# Mutating a minibinder against the Mu-like phage E16 protein

A surface with only a few nonpolar side chains, scattered among amides and positive charges, poses a chemical dilemma. A binder must cover the nonpolar groups while compensating every polar group that it strips of water. The Mu-like phage E16 protein from Pasteurellaceae presented such a surface, formed largely by the N-terminal helix of the sequence shown. All structures and binding effects described here were computed, and none was measured.

Target sequence: MQNENYRKNLIAKVHIGKSQLKMDEETYRTFLMNAVNKTSCKAMTNAELNQVLDLMAQRGAKVRSNFWGNRPSPAKAKKPYLAKITALLAKHNLTPQYADTIGKKAFGIEFIDWLAVWQLKKVIQMLSVYDNKKK

Starting design, a 93-residue minibinder: MDEEELEDLFSNLNKKQLKEAIKASKEYIETGKPPKSGIGKIIAKILEEYLKTTDKKSAYIFINSLLIEELKDRGLEELAKKAKKDNNKYLDD

The two are predicted to dock like this:
Amino acid sequence: MQNENYRKNLIAKVHIGKSQLKMDEETYRTFLMNAVNKTSCKAMTNAELNQVLDLMAQRGAKVRSNFWGNRPSPAKAKKPYLAKITALLAKHNLTPQYADTIGKKAFGIEFIDWLAVWQLKKVIQMLSVYDNKKK
Amino acid sequence: MDEEELEDLFSNLNKKQLKEAIKASKEYIETGKPPKSGIGKIIAKILEEYLKTTDKKSAYIFINSLLIEELKDRGLEELAKKAKKDNNKYLDD
Repeated sequence: MQNENYRKNLIAKVHIGKSQLKMDEETYRTFLMNAVNKTSCKAMTNAELNQVLDLMAQRGAKVRSNFWGNRPSPAKAKKPYLAKITALLAKHNLTPQYADTIGKKAFGIEFIDWLAVWQLKKVIQMLSVYDNKKK
Repeated sequence: MDEEELEDLFSNLNKKQLKEAIKASKEYIETGKPPKSGIGKIIAKILEEYLKTTDKKSAYIFINSLLIEELKDRGLEELAKKAKKDNNKYLDD
């Protein structure tokens, strides 16, 4: 459930990320415009706020999007695979639960972040087949 | 201290310390007066650092949300709900 507190947390994290990246106001507004074609968090959807957080994290900010919810940070070896899964899910407006369902059906493991690297690779293969069919 | 380091810190606190941290974050934001000792002093120092570059509302919501999520992770749903209600009351005023 995404409510007012969820949204407030996202906006708070964007402001933290701005600070961590040492953006002045002009840089920040340009960054937001380039990211989601908006100059203010108040105009953004939750999906857009999470996208801004992902982009800030890619630039070195130490805040995370809430896309995966309150899941632990993955092991270093798993990070590139989870990033690919995230991109595929987001491209098709699929939820973290969709990825969990794939992993559970394939391996009997409840959550995608519990999968080993070889299992994450299989999930990417499955999502890539889905991606190709939806072109 | 970043989000991951804060999550690690909070994961190592016992229930009493988590309640102390939530109380301290609210009191520090409202009064500016840091506790003298314990986890409350650490929370106040963390908030003070964020307040150097970030607005009061954002810094509080960020720290308090991590504490609330730790409570939820432990299955302490009533404490999490109570802390969430206190968070909302602060922001409405």

Each candidate was made from the current lead, initially the starting design, and compared with it. Mutations always refer to the binder.

## E69V/D73S

Both mutations removed acids from binder helix 4, where E69 had no stable target contact and D73 grazed target N70. The candidate underperformed in silico. It could not be placed reliably on the target, and such sparse original contacts did not explain why.

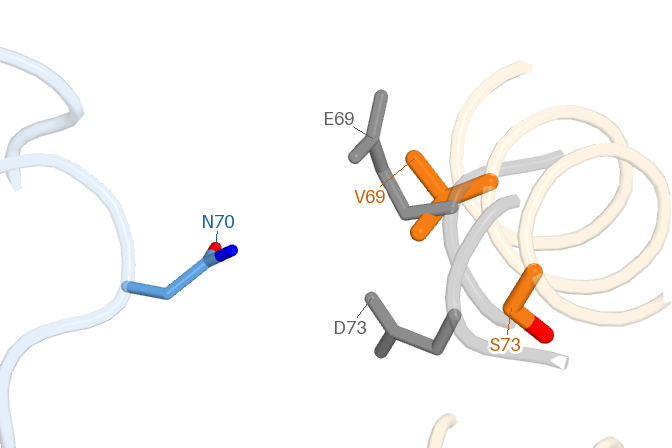
E69V/D73S near target N70, with old side chains in gray, new ones in orange and target residues in blue. Throughout, dashed lines are the polar contacts of just the one model drawn; the text follows the consensus of the predictions, so the two can differ.

## T53I/D92E

T53, in helix 3, hydrogen-bonded to target S19, while the loop residue D92 just reached target K8. Weaker binding was predicted, and the binding mode became uncertain. Isoleucine cannot form the side-chain hydrogen bond, a possible cost that could not be separated from that of D92E.

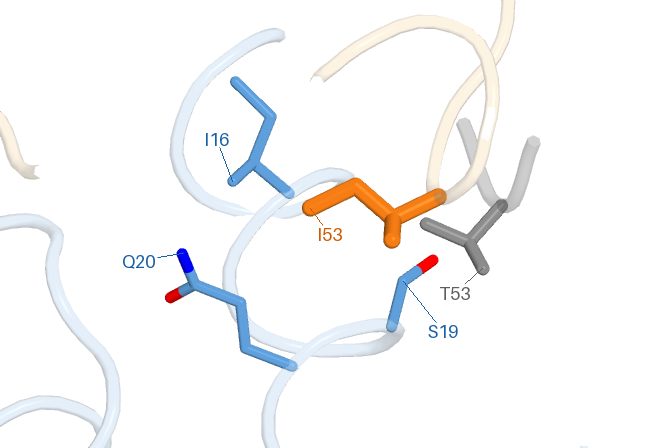
T53I with target I16, S19 and Q20.

## T53S/D73S

Here T53, the partner of target S19, became serine, and D73 again gave up its carboxylate near target N70. By the model, this candidate was less likely to bind, and no dependable pose emerged. Serine retains a hydroxyl, so either threonine's branched shape mattered or D73S was responsible.

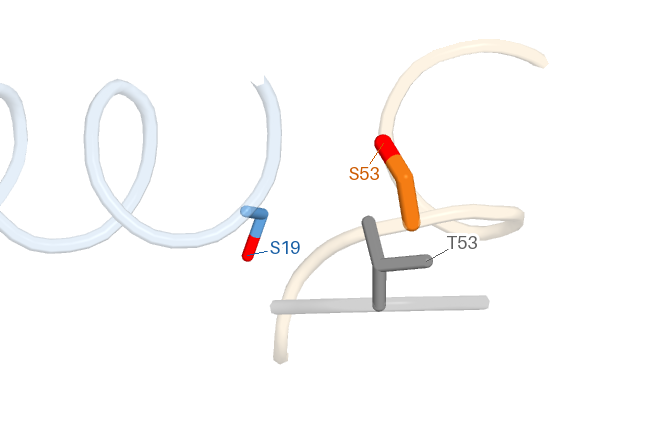
T53S with target S19.

## T54S/D92E

The loop residue T54 rested against target I16, and D92 lay at the fringe of target K8. The pair underperformed in silico, leaving the complex poorly defined. Removing threonine's methyl group may have uncovered I16, although D92E remained an alternative cause.

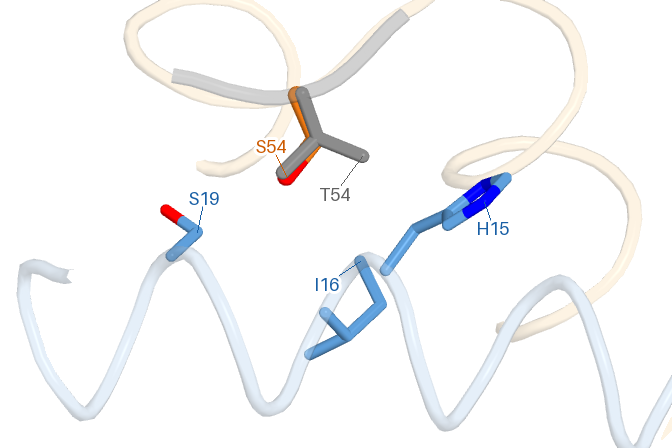
T54S with target H15, I16 and S19.

## D55N/I61V

D55, in a loop, brushed target H15, and I61, in helix 4, lay against target K8 and A12. Predicted binding was essentially unchanged, and the starting design remained the lead. N55 had no lasting contact, whereas V61 kept both partners. The binder shifted, and its S65 gained hydrogen bonds to target N5 and N9, perhaps offsetting contacts lost at target A12, K62 and R64.

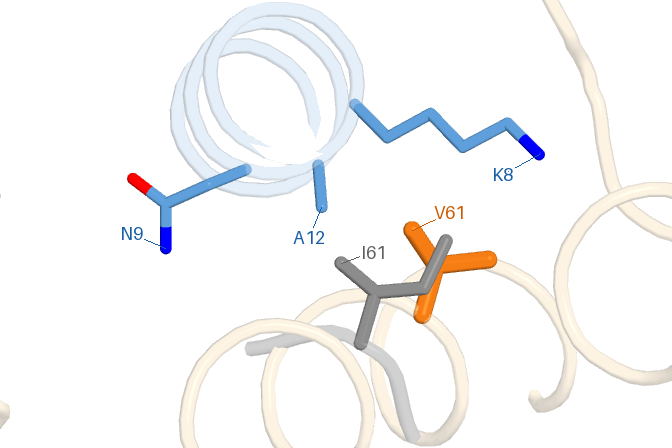
I61V with target K8, N9 and A12.

## I61V/E69L

The shortening of I61, over target K8 and A12, was now combined with leucine in place of E69, which lacked a stable partner. This candidate was predicted to bind more tightly and became the current lead. The shift and the S65 hydrogen bonds recurred, suggesting that they stemmed from the smaller valine. Binder I68 also settled against target N5, which L69 grazed. The advantage over the previous candidate could have come from E69L or from retaining D55.

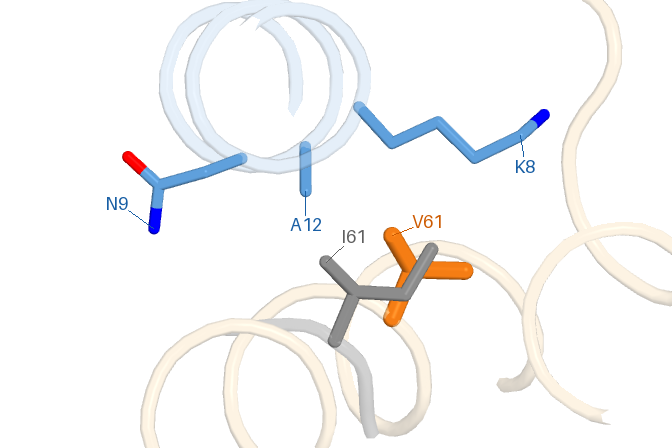
I61V with target K8, N9 and A12.

## F62M/K84Y

F62, in helix 4, covered target K13 and I16, while K84, in helix 5, now met target E4. The model judged the candidate less likely to bind. M62 kept the same partners and Y84 spread across target M1, E4 and N5, but binder N88 lost its hydrogen bond to target E4. A flexible methionine may have covered K13 and I16 less effectively than a rigid ring.

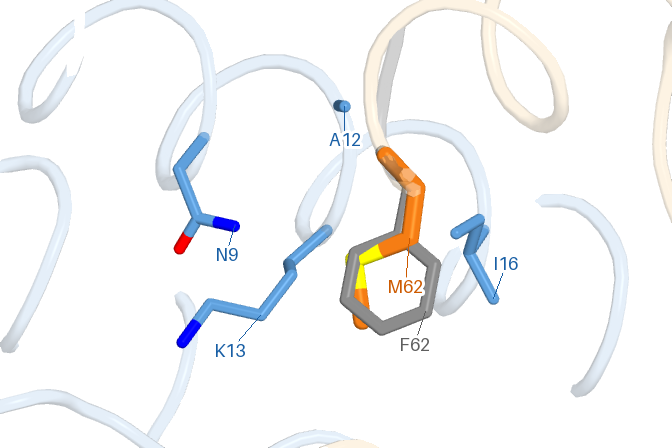
F62M with target N9, A12, K13 and I16, the old binder being superimposed on the new pose.

## L69V/K84Y

Tyrosine again replaced K84 beside target E4, this time with valine at L69, which skimmed target N5. The combination outperformed the current lead in silico and was carried forward. Y84 again covered target M1, E4 and N5 as the N88 hydrogen bond disappeared, and V69 reached target P72. Binder K81 met target M1, and binder D93 hydrogen-bonded to target S40. The ring plausibly offered a broader surface than lysine, and the contrast implicated F62M in the preceding result.

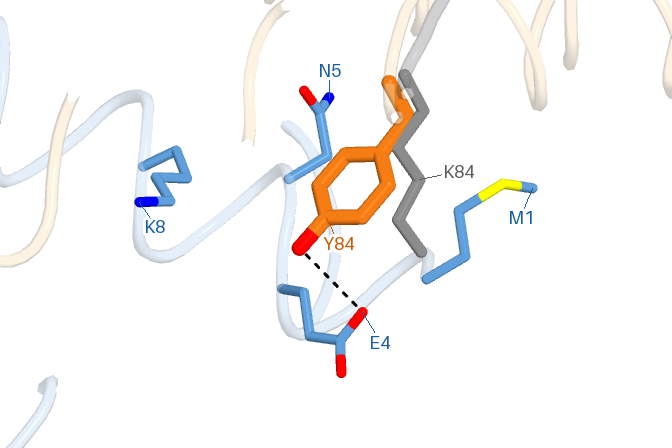
K84Y with target M1, E4, N5 and K8, the old binder being superimposed on the new pose.

## F62Q/K81Y

F62 spanned target K13 and I16, and K81, in helix 5, leaned on target M1. Much weaker binding was predicted. Q62 retained only I16, Y81 found no stable partner, and binder E3 and E7 lost their salt bridges to target R64. A polar amide was probably a poor cover for the nonpolar patch, though K81Y may have shared the cost.

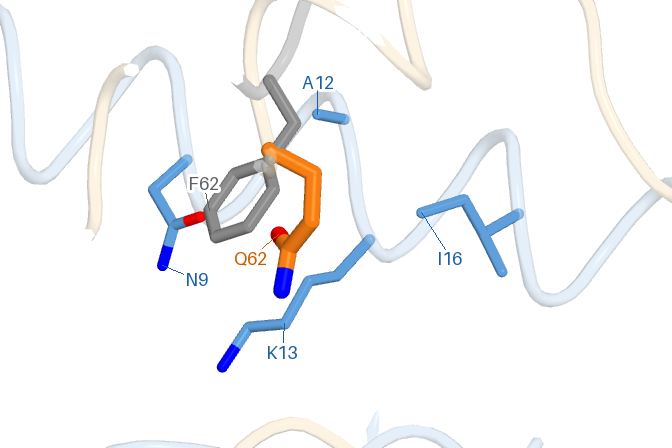
F62Q with target N9, A12, K13 and I16.

## R74Q/Y84F

R74, in helix 4, made no persistent target contact, whereas Y84 lay across target M1, E4 and N5. By the model, the candidate was more likely to bind, and it became the lead. F84 kept those partners, so the hydroxyl appeared dispensable, and Q74 remained out of contact. Binder D92 and D93 lost polar links to target K8, H15 and S40, leaving the gain unexplained by contacts. Removing a positive charge may have suited this basic target.

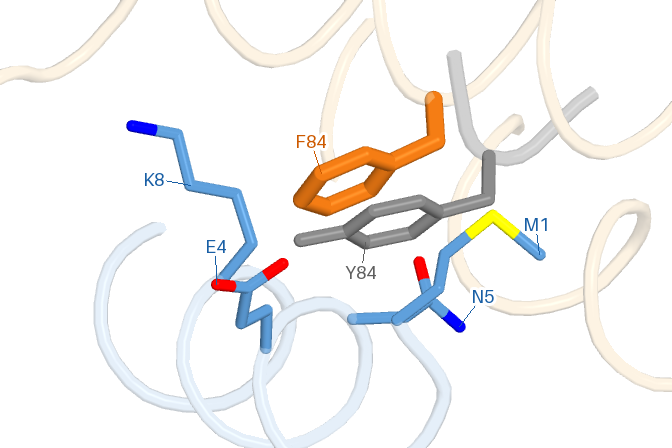
Y84F with target M1, E4, N5 and K8.

## E4K/E7D

Binder E4 and E7, both in helix 1, only grazed target R64. Reversing one charge and shortening the other side chain made no appreciable difference in silico, and the lead was retained. Neither new residue held a contact, consistent with little having been at stake.

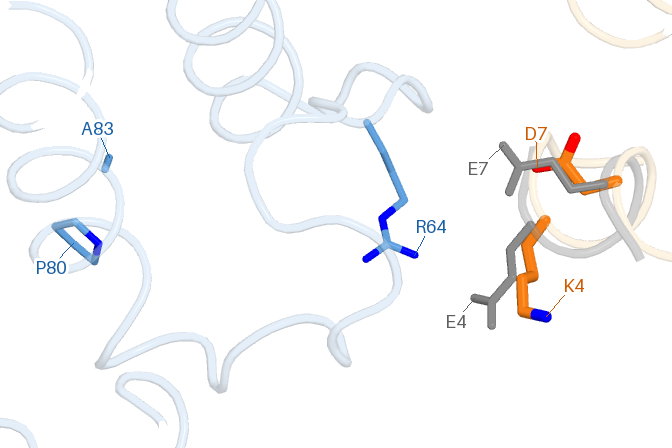
E4K/E7D with target R64, P80 and A83.

## E3T/E4D

In helix 1, E3 formed a salt bridge with target K13, while binder E4 lay marginally against target R64. The candidate was predicted to bind more weakly. T3 still touched K13 but could not pair with its charge, and D4 gained a salt bridge to R64. The lost pairing apparently outweighed the new one.

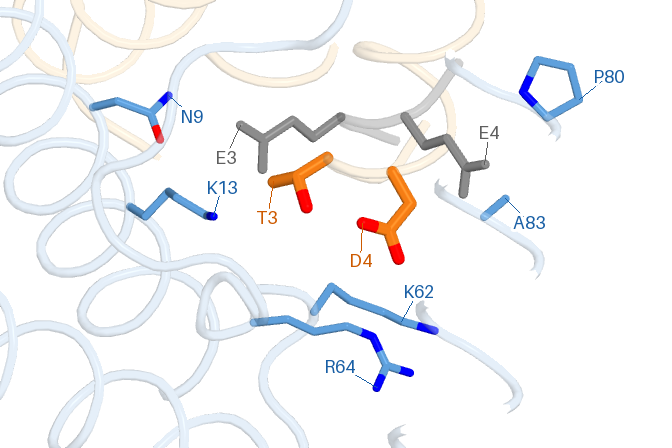
E3T/E4D with target N9, K13, K62 and R64.

## L66F/K81F

Phenylalanine replaced both L66, which brushed target N9 from helix 4, and K81, which contacted target M1. The candidate underperformed by a wide margin in silico. Both rings kept the earlier contacts, while binder T54 lost a hydrogen bond to target S19. These small differences hardly explained the loss, although added bulk may have disturbed the binder's own helical packing.

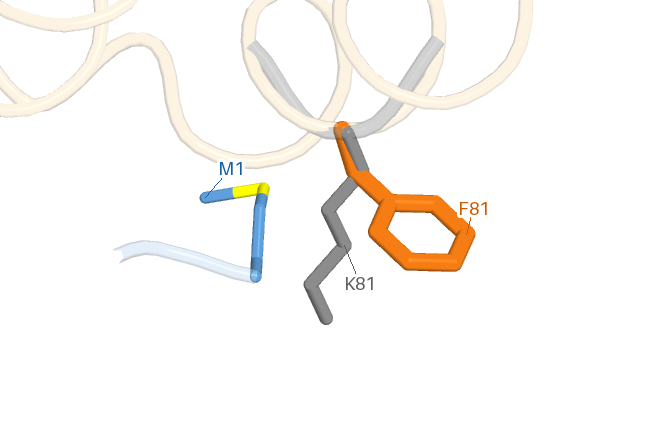
K81F with target M1, the old binder being superimposed on the new pose.

## S11R/V61Y

S11, in helix 1, had no regular target partner, and V61 fitted against target K8 and A12. The model rated the candidate far less likely to bind and found no convincing pose. Tyrosine was probably too large for a space that had accepted isoleucine and valine, though the added arginine could also have contributed.

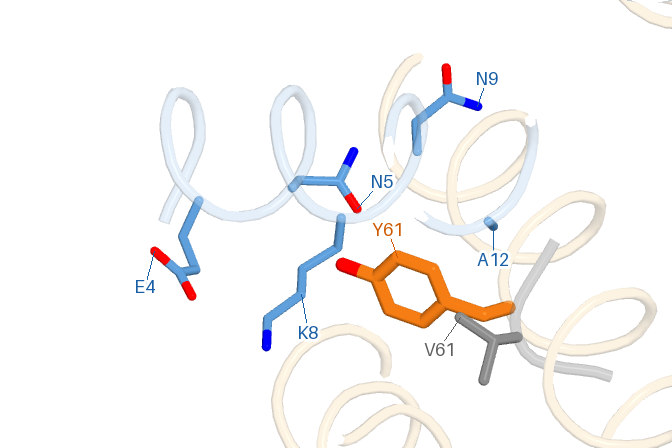
V61Y with target E4, N5, K8, N9 and A12.

## E7R/E77A

E7 lay at the edge of target R64, and E77, in helix 5, at the edge of target M1. Predicted binding stayed about level, and neither mutation was kept. R7 touched target P72 and formed a salt bridge with target D113, while A77 made no lasting contact. New contacts with target S73 and W114 may have been offset by the loss of binder T54's hydrogen bond to target S19.

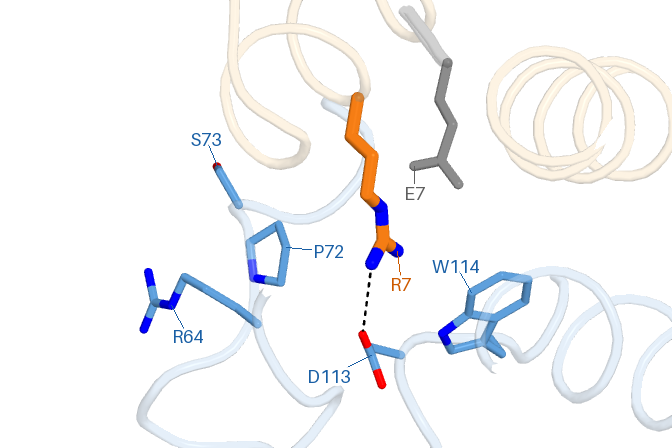
E7R with target R64, P72, S73, D113 and W114.

## T54F/S58V

T54 contacted target I16 and hydrogen-bonded to target S19, while S58, in helix 4, skimmed target A12, H15 and I16. The candidate performed much like the current lead in silico and did not replace it. F54 covered target I16, S19 and Q20, and V58 met H15 and I16. The extra nonpolar contact perhaps only compensated for the lost hydrogen bond.

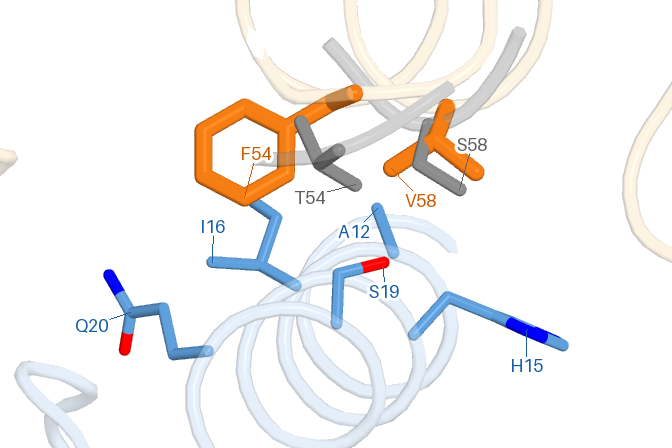
T54F/S58V with target A12, H15, I16, S19 and Q20.

## E4D

Binder E4, in glancing contact with target R64, was shortened by one methylene with no accompanying mutation. Tighter binding was predicted, and the candidate became the lead. D4 lay against R64 and formed a salt bridge, probably because the shorter chain positioned its carboxylate better. This result also pointed to E3T as the liability in E3T/E4D.

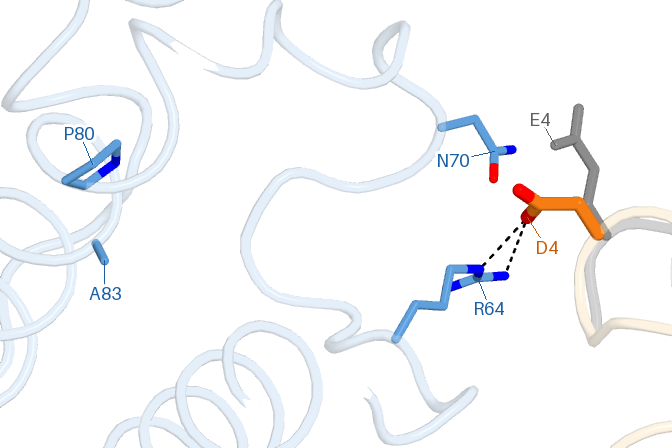
E4D with target R64, N70, P80 and A83.

## Y50T/I68A

Y50, in helix 3, lightly touched target I16, and I68, in helix 4, rested on target N5. With both truncated, the candidate was predicted to bind much more weakly and had no well-defined pose. The smaller residues may have removed interface surface, support within the binder, or both.

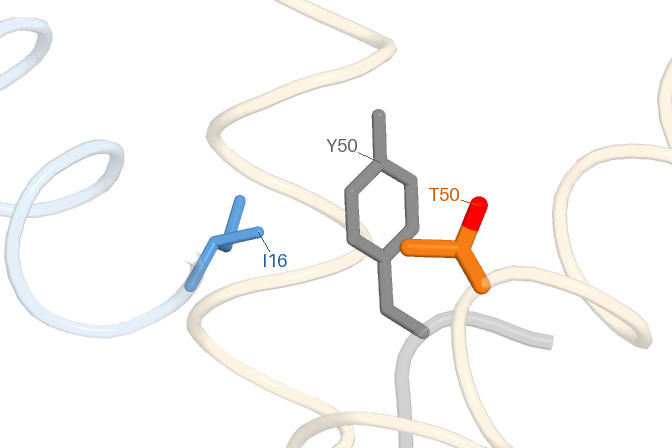
Y50T with target I16.

## The final design and the preferences of the target

The best design overall was the E4D candidate, which differed from the start by E4D/I61V/E69V/R74Q/K84F. It had a confidently modelled interface and far outperformed the starting design in silico.

Final sequence: MDEDELEDLFSNLNKKQLKEAIKASKEYIETGKPPKSGIGKIIAKILEEYLKTTDKKSAYVFINSLLIVELKDQGLEELAKKAFKDNNKYLDD

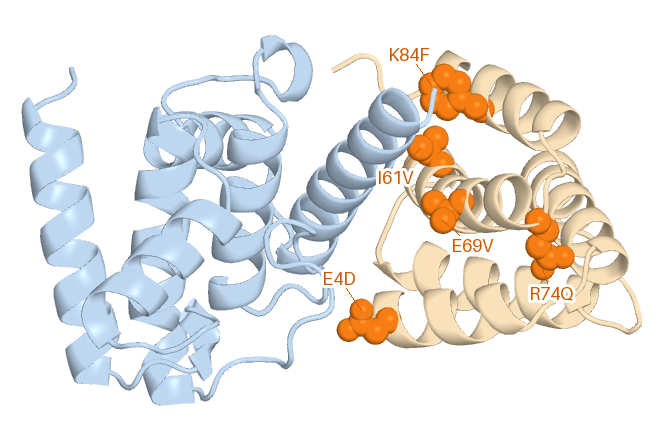
The final complex, with the target in pale blue, the binder in pale orange and side chains that differ from the start as orange spheres.

The predictions favored a compact nonpolar center: a small branched residue at binder position 61 against target A12, and phenylalanine at 62 over target K13 and I16. Toward the target's N-terminus, they favored an aromatic ring at 84 across target M1, E4 and N5, with binder I68 on N5 and K81 on M1.

Polar groups surrounded this center. Binder S65 hydrogen-bonded to target N5 and N9, and T54 to target S19. The binder's tail held target K8 through backbone hydrogen bonds from Y90 and L91, while D93 paired with target R29. Acids in helix 1 met the positive charges, with E3 bridging target K13 and R64, and D4 joining the more tolerant E7 at R64.

The predictions disfavored candidates that removed the charge at 3, put a large ring at 61, replaced F62, made 81 aromatic, truncated Y50 and I68 together, or altered T53. Those mutations all came in pairs, so their individual costs remained inferences. Only the preference for aspartate over glutamate at binder position 4 rested on a single mutation.